User: My target is a Type I restriction enzyme R protein N-terminal domain-containing protein from Agaricomycetes: MPWSQKVIRSFQAIPQNPLEKEFYGPYNKLLHTLFPAGSDFMVVPQYMKAPNAGAADFIFMFEVQVERKTVFVLEIKPSSTDLVYAGRCPLPTLYGVCAVGTQLCFYALDTGDQNAYIMPLAIPRHPTRITDTVPASRWSHHVLDTGEAKLLAVVDEIKQGCSVL

My starting binder is a nanobody: QVQLVESGGGVVQPGRSLRLSCAASGFTVDDSSMGWYRQAPGKQRELVAYIIILGLLTRYADSVKGRFTISRDNSKNTMYLQMNSLKPEDTAVYYCARIFLGGRIGAYWGQGTQVTVSS

This is the structural model for those sequences.
């Protein structure tokens, strides 16, 4: 079923030209809907220095854990950085989402392959030209539209995987 | 009700190609992890290829890597296995499946389609 009205209203209340941090509350509410406080899952907010970034660049993200092991990541960052992996995952696939505002890009890591990269790969910045590292074609799933079904599908696979650990 | 119907099997000469189809109903293929398995006579069923939710990752058995390609057509709710450079050892009944986490959790299976590669 669709998101609750309280979740929908939290995203609809975001003003025009919002600051990045104005998305923290709505995504926090969304994740606690998906992973309720009464469950074995813990939604852990993190604020960390971005890898391969300048000293002032920080990433805000939510890490979802079971028994202190990461099973899902949601990154809120309007940057070109890769999805940040923040722990060992007990599932064969680590799913993640990078949100630029309300637009989602889904990522996955094959945890059974030590040489695996998080897919899809980051778009490298061109040395002499402006590069759109967050193109709309890649961030194409609005959280209140097509992103709902995809996020619910990913979360269901995570929960089913965790139920047999 | 979940249904998976395989098609596209047949008898072919070595070096030729076949394309298997798996028509799905009762669920959306793009919202599922799915795979192809095969079972040769006297052998255990083995995973050939799988594709996860949104097609973010694919994996192949070493024996088919570079020759087989798994794909989906979301508009037809159908999964495919393109099999190129077929070898006699590829002879098996091929099954499509809706799977969880690379087959660790129970799967819904089709009835299978026979592929025979012989000179």
């Amino acid at each position: 079923m669709p998101w609750s009205q309280k979740v929908i209203r939290s995203f609809q209340a975001i003003p025009q030209n919002p600051l990045e941090k104005e998305f923290y509350g709505p995504y926090n509410k969304l994740l606690h809907t998906l992973f309720p406080a009464g469950s074995d899952f813990m939604v852990v907010p993190q604020y960390m220095k971005a890898p391969n970034a300048g000293a002032a660049d920080f990433i805000f993200m939510f890490e979802v854990q079971v028994e202190r092991k990461t099973v899902f990541v949601l990154e809120i960052k309007p940057s070109s950085t890769d999805l940040v992996y923040a722990g060992r995952c007990p599932l064969p696939t680590l799913y993640g989402v990078c949100a630029v505002g309300t637009q989602l890009c889904f990522y996955a890591l094959d945890t059974g392959d030590q040489n695996a990269y998080i897919m899809p790969l980051a778009i490298p910045r061109h040395p002499t030209r402006i590069t759109d590292t967050v193109p709309a074609s890649r961030w194409s799933h609005h959280v209140l539209d097509t992103g709902e079904a995809k996020l619910l599908a990913v979360v269901d696979e995570i929960k089913q995987g965790c139920s047999v650990l | 009700q979940v249904q998976l119907v395989e098609s596209g099997g047949g008898v072919v000469q070595p070096g030729r190609s076949l394309r298997l189809s798996c028509a799905a109903s009762g669920f959306t293929v793009d919202d599922s992890s799915m795979g192809w398995y095969r079972q040769a006579p006297g052998k255990q069923r083995e995973l050939v290829a799988y594709i996860i939710i949104l097609g973010l990752l694919t994996r192949y058995a070493d024996s088919v890597k570079g020759r087989f390609t798994i794909s989906r057509d979301n508009s037809k709710n159908t999964m495919y296995l393109q099999m190129n450079s077929l070898k006699p050892e590829d002879t098996a009944v091929y099954y499509c499946a809706r799977i969880f986490l690379g087959g660790r959790i129970g799967a819904y299976w089709g009835q299978g389609t026979q592929v025979t590669v012989s000179s």

Where do they meet?

Advisor: The binder's CDR2 lies on target strands around Tyr95 and Phe106 to Asp110, and all three CDRs reach a helical stretch from target Lys150 to Val164. Numbering is sequential along each chain. All structures and binding changes here are computed predictions, not laboratory measurements. Each candidate is compared with the reference, the best design so far.

User: Binder Leu56 in CDR2 rests on target Tyr95, Phe106, Tyr107 and Ala108; Gly106 in CDR3 has no steady contact. Does Leu56Ile + Gly106Pro compromise recognition?

Advisor: No, predicted recognition is about the same, and the reference stays. Ile56 trades target Tyr95 for Met119, apparently preserving the hydrophobic fit.

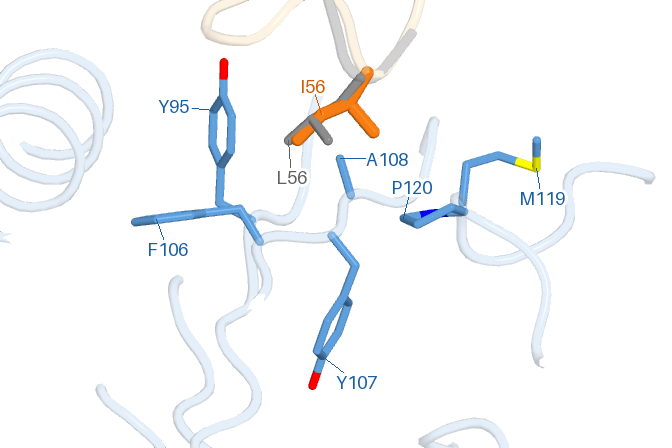
Leu56Ile near target Tyr95, Phe106 and Met119, with the old side chain gray, the new one orange and target residues blue. Only one of the repeated predictions is pictured each time, with dashes for its possible hydrogen bonds; the discussion ignores those that don't recur across predictions.

User: Binder Ile53 in CDR2 touches target Tyr95, Ala153, Val154 and Glu157; Leu101 in CDR3 touches target Pro92 and Gly161. True or false: Ile53Gln + Leu101Val would cost some binding.

Advisor: True, a large loss is predicted, with no reliable pose. Polar glutamine may suit this largely hydrophobic patch poorly, though the shorter valine could contribute.

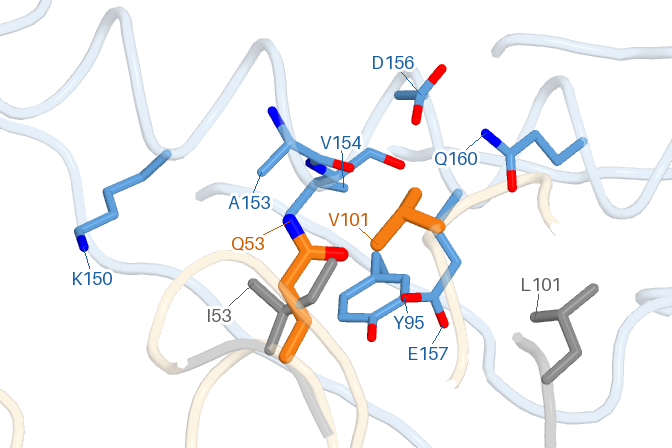
Ile53Gln + Leu101Val laid onto the earlier pose, near target Tyr95, Val154 and Gln160.

User: Binder Asp30 in CDR1 and Arg59 in CDR2 form salt bridges with target Lys150 and Asp110, respectively. Is Asp30Ser + Arg59Ser likely to make the binder stickier?

Advisor: No, it is predicted to be far less sticky. Its placement becomes uncertain, plausibly because neutral serines cannot replace either charge pair.

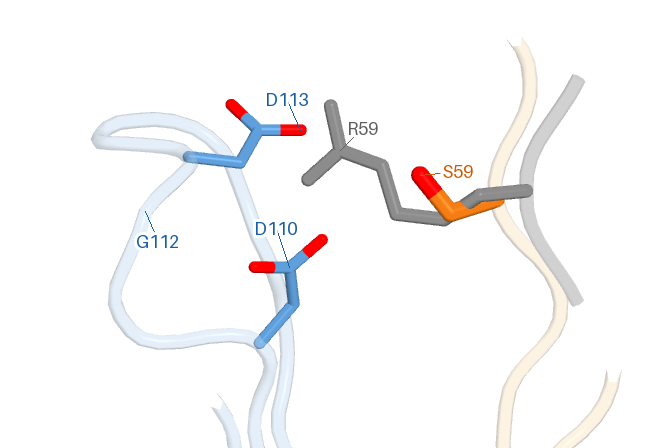
Arg59Ser near target Asp110 and Asp113.

User: Binder Ile53 sits between target Tyr95 and the helix; Phe100 in CDR3 touches target Gln160. Is Ile53Leu + Phe100Pro likely to harm binding?

Advisor: No, the prediction is roughly neutral, so the reference stands. Both positions keep their partners, suggesting these nonpolar replacements fit. Binder Arg59 gains hydrogen bonds to target Pro92's backbone and Thr93, but loses its packing against Asp110.

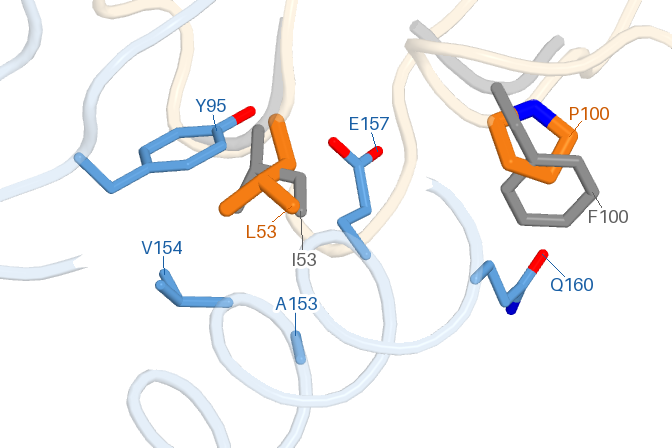
Ile53Leu + Phe100Pro near target Tyr95, Glu157 and Gln160.

User: Binder Ser33 in CDR1 hydrogen-bonds to target Glu157; Leu57 in CDR2 covers target Ala108 to Asp110 and Met119. I'm worried Ser33Gln + Leu57Val might wreck binding. Should I be?

Advisor: Yes, binding is predicted to worsen greatly, and no dependable pose emerges. Glutamine may be too long for serine's place, or valine too short to cover the strand.

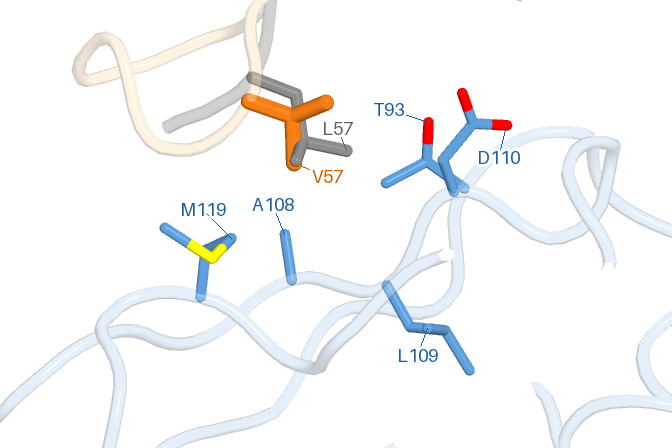
Leu57Val near target Ala108, Asp110 and Met119.

User: Binder Asp31 in CDR1 forms a salt bridge with target Lys150, and Leu56 lies on the target strands. Does Asp31Glu + Leu56Lys improve recognition?

Advisor: No, predicted recognition worsens sharply, leaving the pose unresolved. Glutamate keeps the negative charge, so lysine on a hydrophobic surface seems the likelier cause.

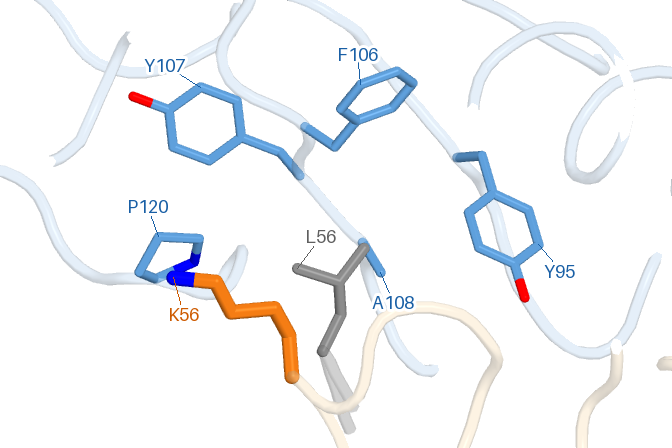
Leu56Lys laid onto the earlier pose, near target Tyr95, Phe106 and Tyr107.

User: Binder Leu54 in CDR2 touches target Phe106 and Lys150, while Arg59 pairs with target Asp110. Does Leu54Trp + Arg59Phe compromise recognition?

Advisor: Yes, predicted recognition is compromised, and the new contacts are uncertain. Phenylalanine cannot keep the salt bridge, and tryptophan may be too bulky.

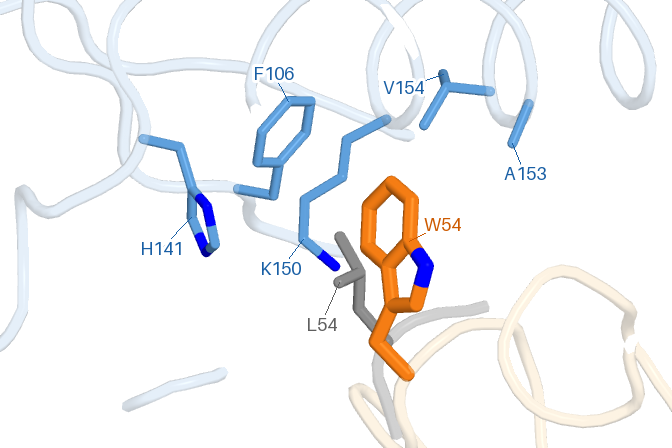
Leu54Trp near target Phe106, Lys150 and Val154.

User: Binder Asp30 pairs with target Lys150, and Ile52 in CDR2 leans on target Tyr95. True or false: Asp30Asn + Ile52Leu would cost some binding.

Advisor: True, much of the predicted binding is lost, along with any clear pose. Asparagine keeps aspartate's shape without its charge, hinting that charge matters, although leucine's different branching could also hurt.

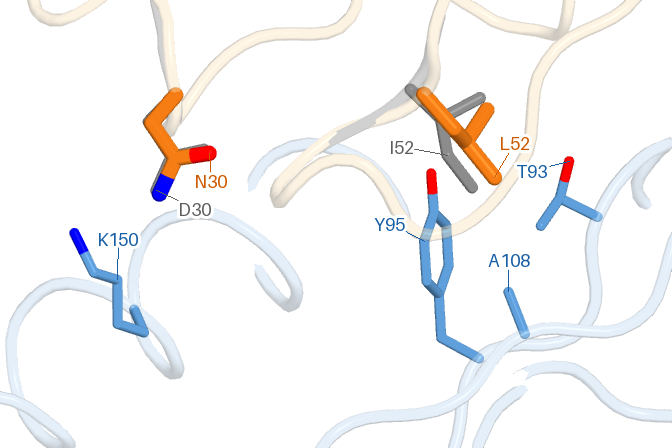
Asp30Asn + Ile52Leu near target Tyr95 and Lys150.

User: Binder Gly106 and Ala107 in CDR3 make no lasting target contact. Is Gly106Pro + Ala107Asp likely to make the binder stickier?

Advisor: Yes, it is predicted to be stickier, and this candidate becomes the reference. Neither new residue steadily touches the target, so contacts do not explain the gain. The pair might favor a useful loop shape.

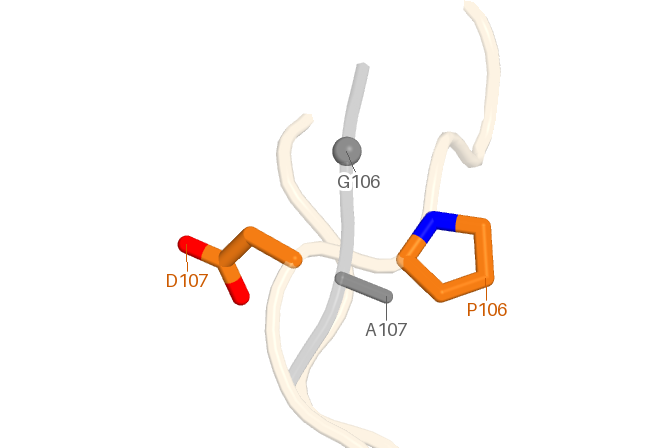
Gly106Pro + Ala107Asp, with the old binder laid onto the new pose and no target residue close enough to draw.

User: In this reference, binder Asp30 still pairs with target Lys150, and Leu56 covers the target strands. Is Asp30Val + Leu56Met likely to be harmful?

Advisor: Yes, the predicted harm is large, with no trustworthy pose. Valine removes the charge, and flexible methionine may fit less snugly than a branched side chain.

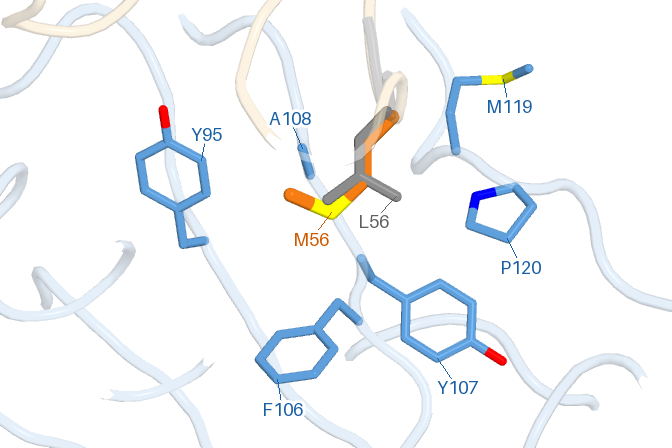
Leu56Met near target Tyr95, Phe106 and Ala108.

User: Binder Ile52 touches target Tyr95, while Leu101 now only grazes target Glu157, Gln160 and Gly161. Should I worry that Ile52Val + Leu101Lys might wreck binding?

Advisor: No, it seems to leave predicted binding alone, and the reference is unchanged. Val52 still reaches target Tyr95. Lys101 just brushes target Gln160 and Gly161, probably leaving its charge exposed to water.

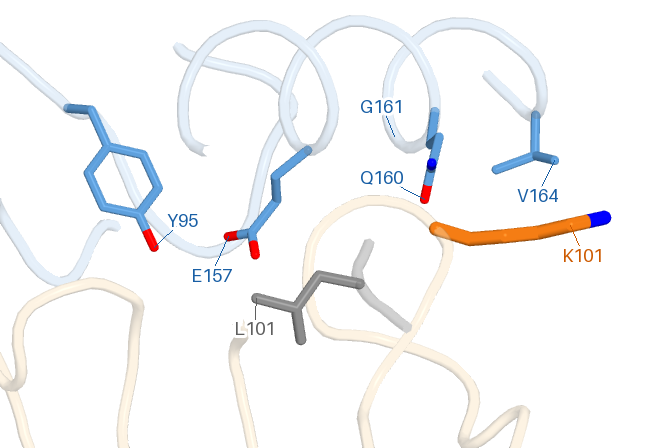
Leu101Lys near target Glu157, Gln160 and Gly161.

User: Binder Leu56 rests on the aromatic target strands, and Phe100 on target Gln160. Does Leu56Ser + Phe100Asn confer improved recognition?

Advisor: No, predicted recognition is far worse, and the binder cannot be placed reliably. Both substitutions introduce smaller, polar side chains, probably sacrificing hydrophobic packing.

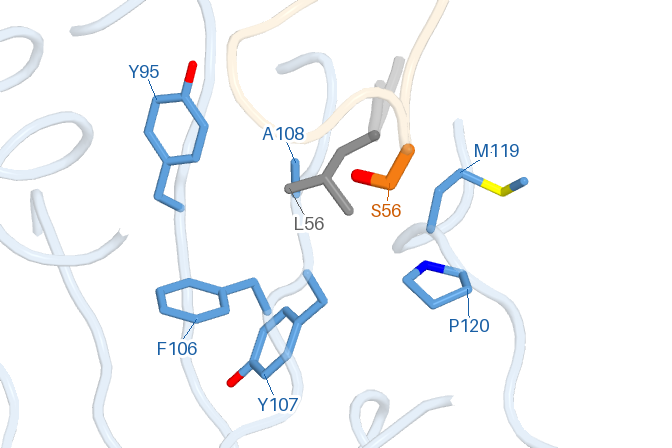
Leu56Ser near target Tyr95, Phe106 and Tyr107.

User: Binder Leu56 touches target Tyr95 and Phe106 to Ala108, while Leu101 skims the target helix. Does Leu56Ile + Leu101Lys compromise recognition?

Advisor: No, predicted recognition improves, making this the reference. Ile56 keeps those partners, while Lys101 lies against target Gln160 and Asp156, forming a salt bridge with the latter. Binder Tyr50 and Arg104 gain hydrogen bonds to target Asp110 and Pro92's backbone, respectively, though binder Asp31 loses its salt bridge and Ser33 its hydrogen bond. The new charge pair may help, but both substitutions also appear in neutral candidates, so neither earns sole credit.

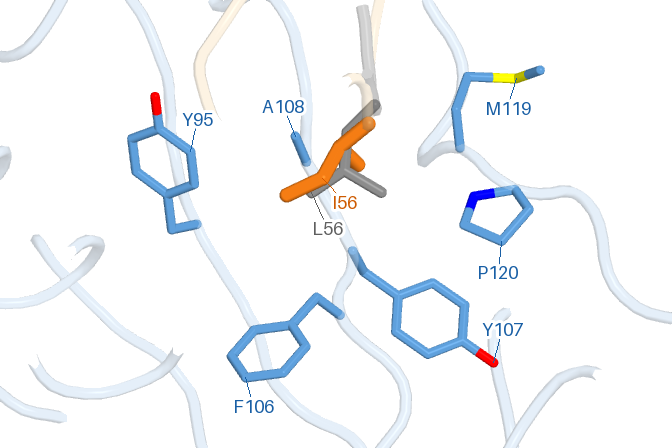
Leu56Ile near target Tyr95, Phe106 and Ala108.

User: In CDR3, binder Gly102's backbone hydrogen-bonds to target Glu157. Binder Arg104 hydrogen-bonds to target Pro92 and Thr93 and forms a salt bridge with Asp110. True or false: Gly102Val + Arg104Lys would cost some binding.

Advisor: True, predicted binding drops steeply, with no convincing pose. Valine may distort the loop, and lysine, although positive, probably cannot reproduce arginine's network of hydrogen bonds.

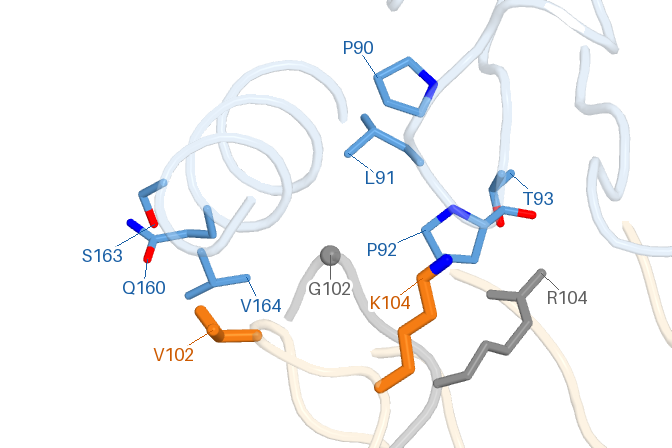
Gly102Val + Arg104Lys laid onto the earlier pose, near target Pro92, Thr93 and Gln160.

User: Binder Leu54 touches target Phe106 and Lys150, and Phe100 now meets target Val164. Is Leu54Asp + Phe100Met likely to make the binder stickier?

Advisor: No, it is expected to be less sticky. Asp54 gains a salt bridge to target Lys150 but leaves Phe106, and Met100 finds no steady partner. The charge pair apparently fails to repay the lost packing.

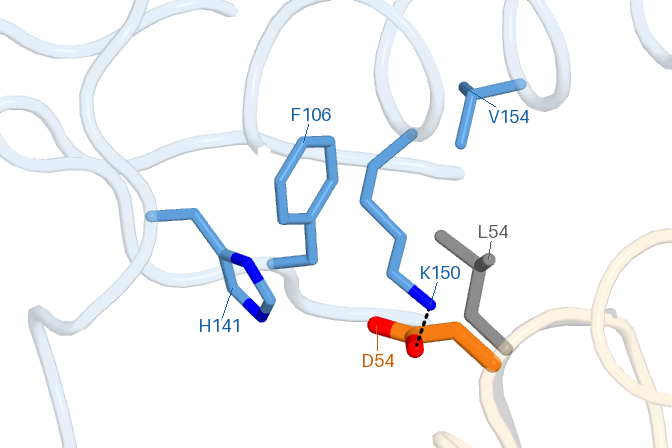
Leu54Asp near target Phe106 and Lys150.

User: Binder Ile52 contacts target Tyr95, and Leu54 contacts target Phe106 and Lys150. Is Ile52Val + Leu54Phe likely to harm binding?

Advisor: No, it is predicted to be beneficial and becomes the reference. Val52 retains target Tyr95, while Phe54 keeps leucine's partners and adds target Ala153 and Val154. Binder Lys101 loses packing against target Asp156 but keeps the salt bridge. The ring plausibly fills the space between strand and helix better, though its effect is not isolated.

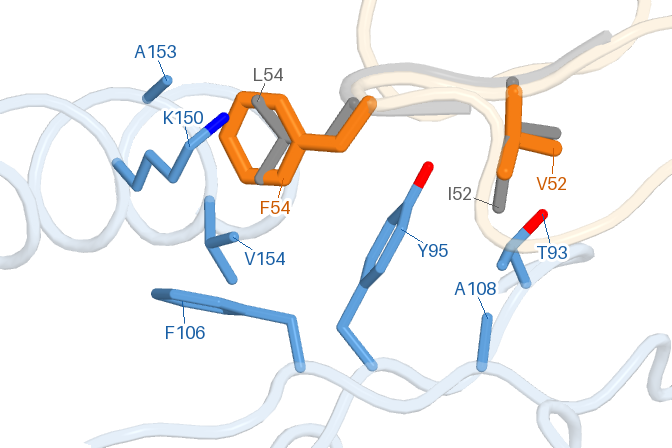
Ile52Val + Leu54Phe near target Tyr95, Phe106, Ala153 and Val154.

User: Which design is best overall?

Advisor: The one carrying Ile52Val + Leu54Phe + Leu56Ile + Leu101Lys + Gly106Pro + Ala107Asp, which has a confidently modelled interface and is predicted to bind far better than the start: QVQLVESGGGVVQPGRSLRLSCAASGFTVDDSSMGWYRQAPGKQRELVAYIVIFGILTRYADSVKGRFTISRDNSKNTMYLQMNSLKPEDTAVYYCARIFKGGRIPDYWGQGTQVTVSS

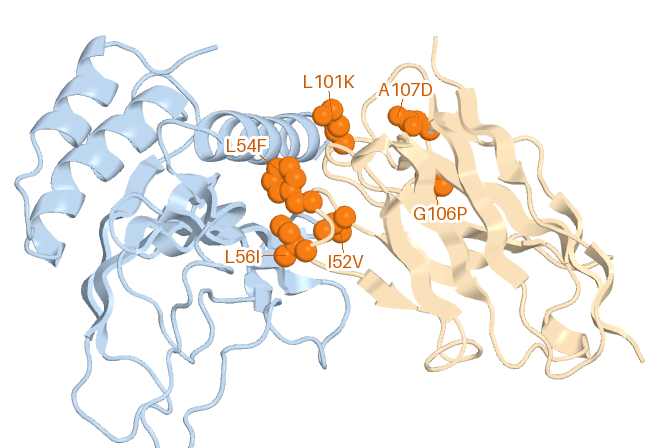
The final complex, with the target pale blue, the binder pale orange and side chains that differ from the start as orange spheres.

User: What does this target want from a binder?

Advisor: The predictions favor a hydrophobic CDR2 over target Tyr95, Phe106 and their neighbors: branched aliphatic side chains at binder positions 52, 53, 56 and 57, and phenylalanine at 54. Around that core they favor complementary charges, with binder Asp30 facing target Lys150, Arg59 and Arg104 facing target Asp110, and Lys101 facing target Asp156. In CDR3, they also favor keeping Gly102 and pairing Pro106 with Asp107.

Because substitutions come in pairs, individual effects remain inferences. Still, the predictions argue against putting polar side chains at binder positions 53, 54 or 56, removing the charge at 30 or 59, or disturbing Gly102 and Arg104 together.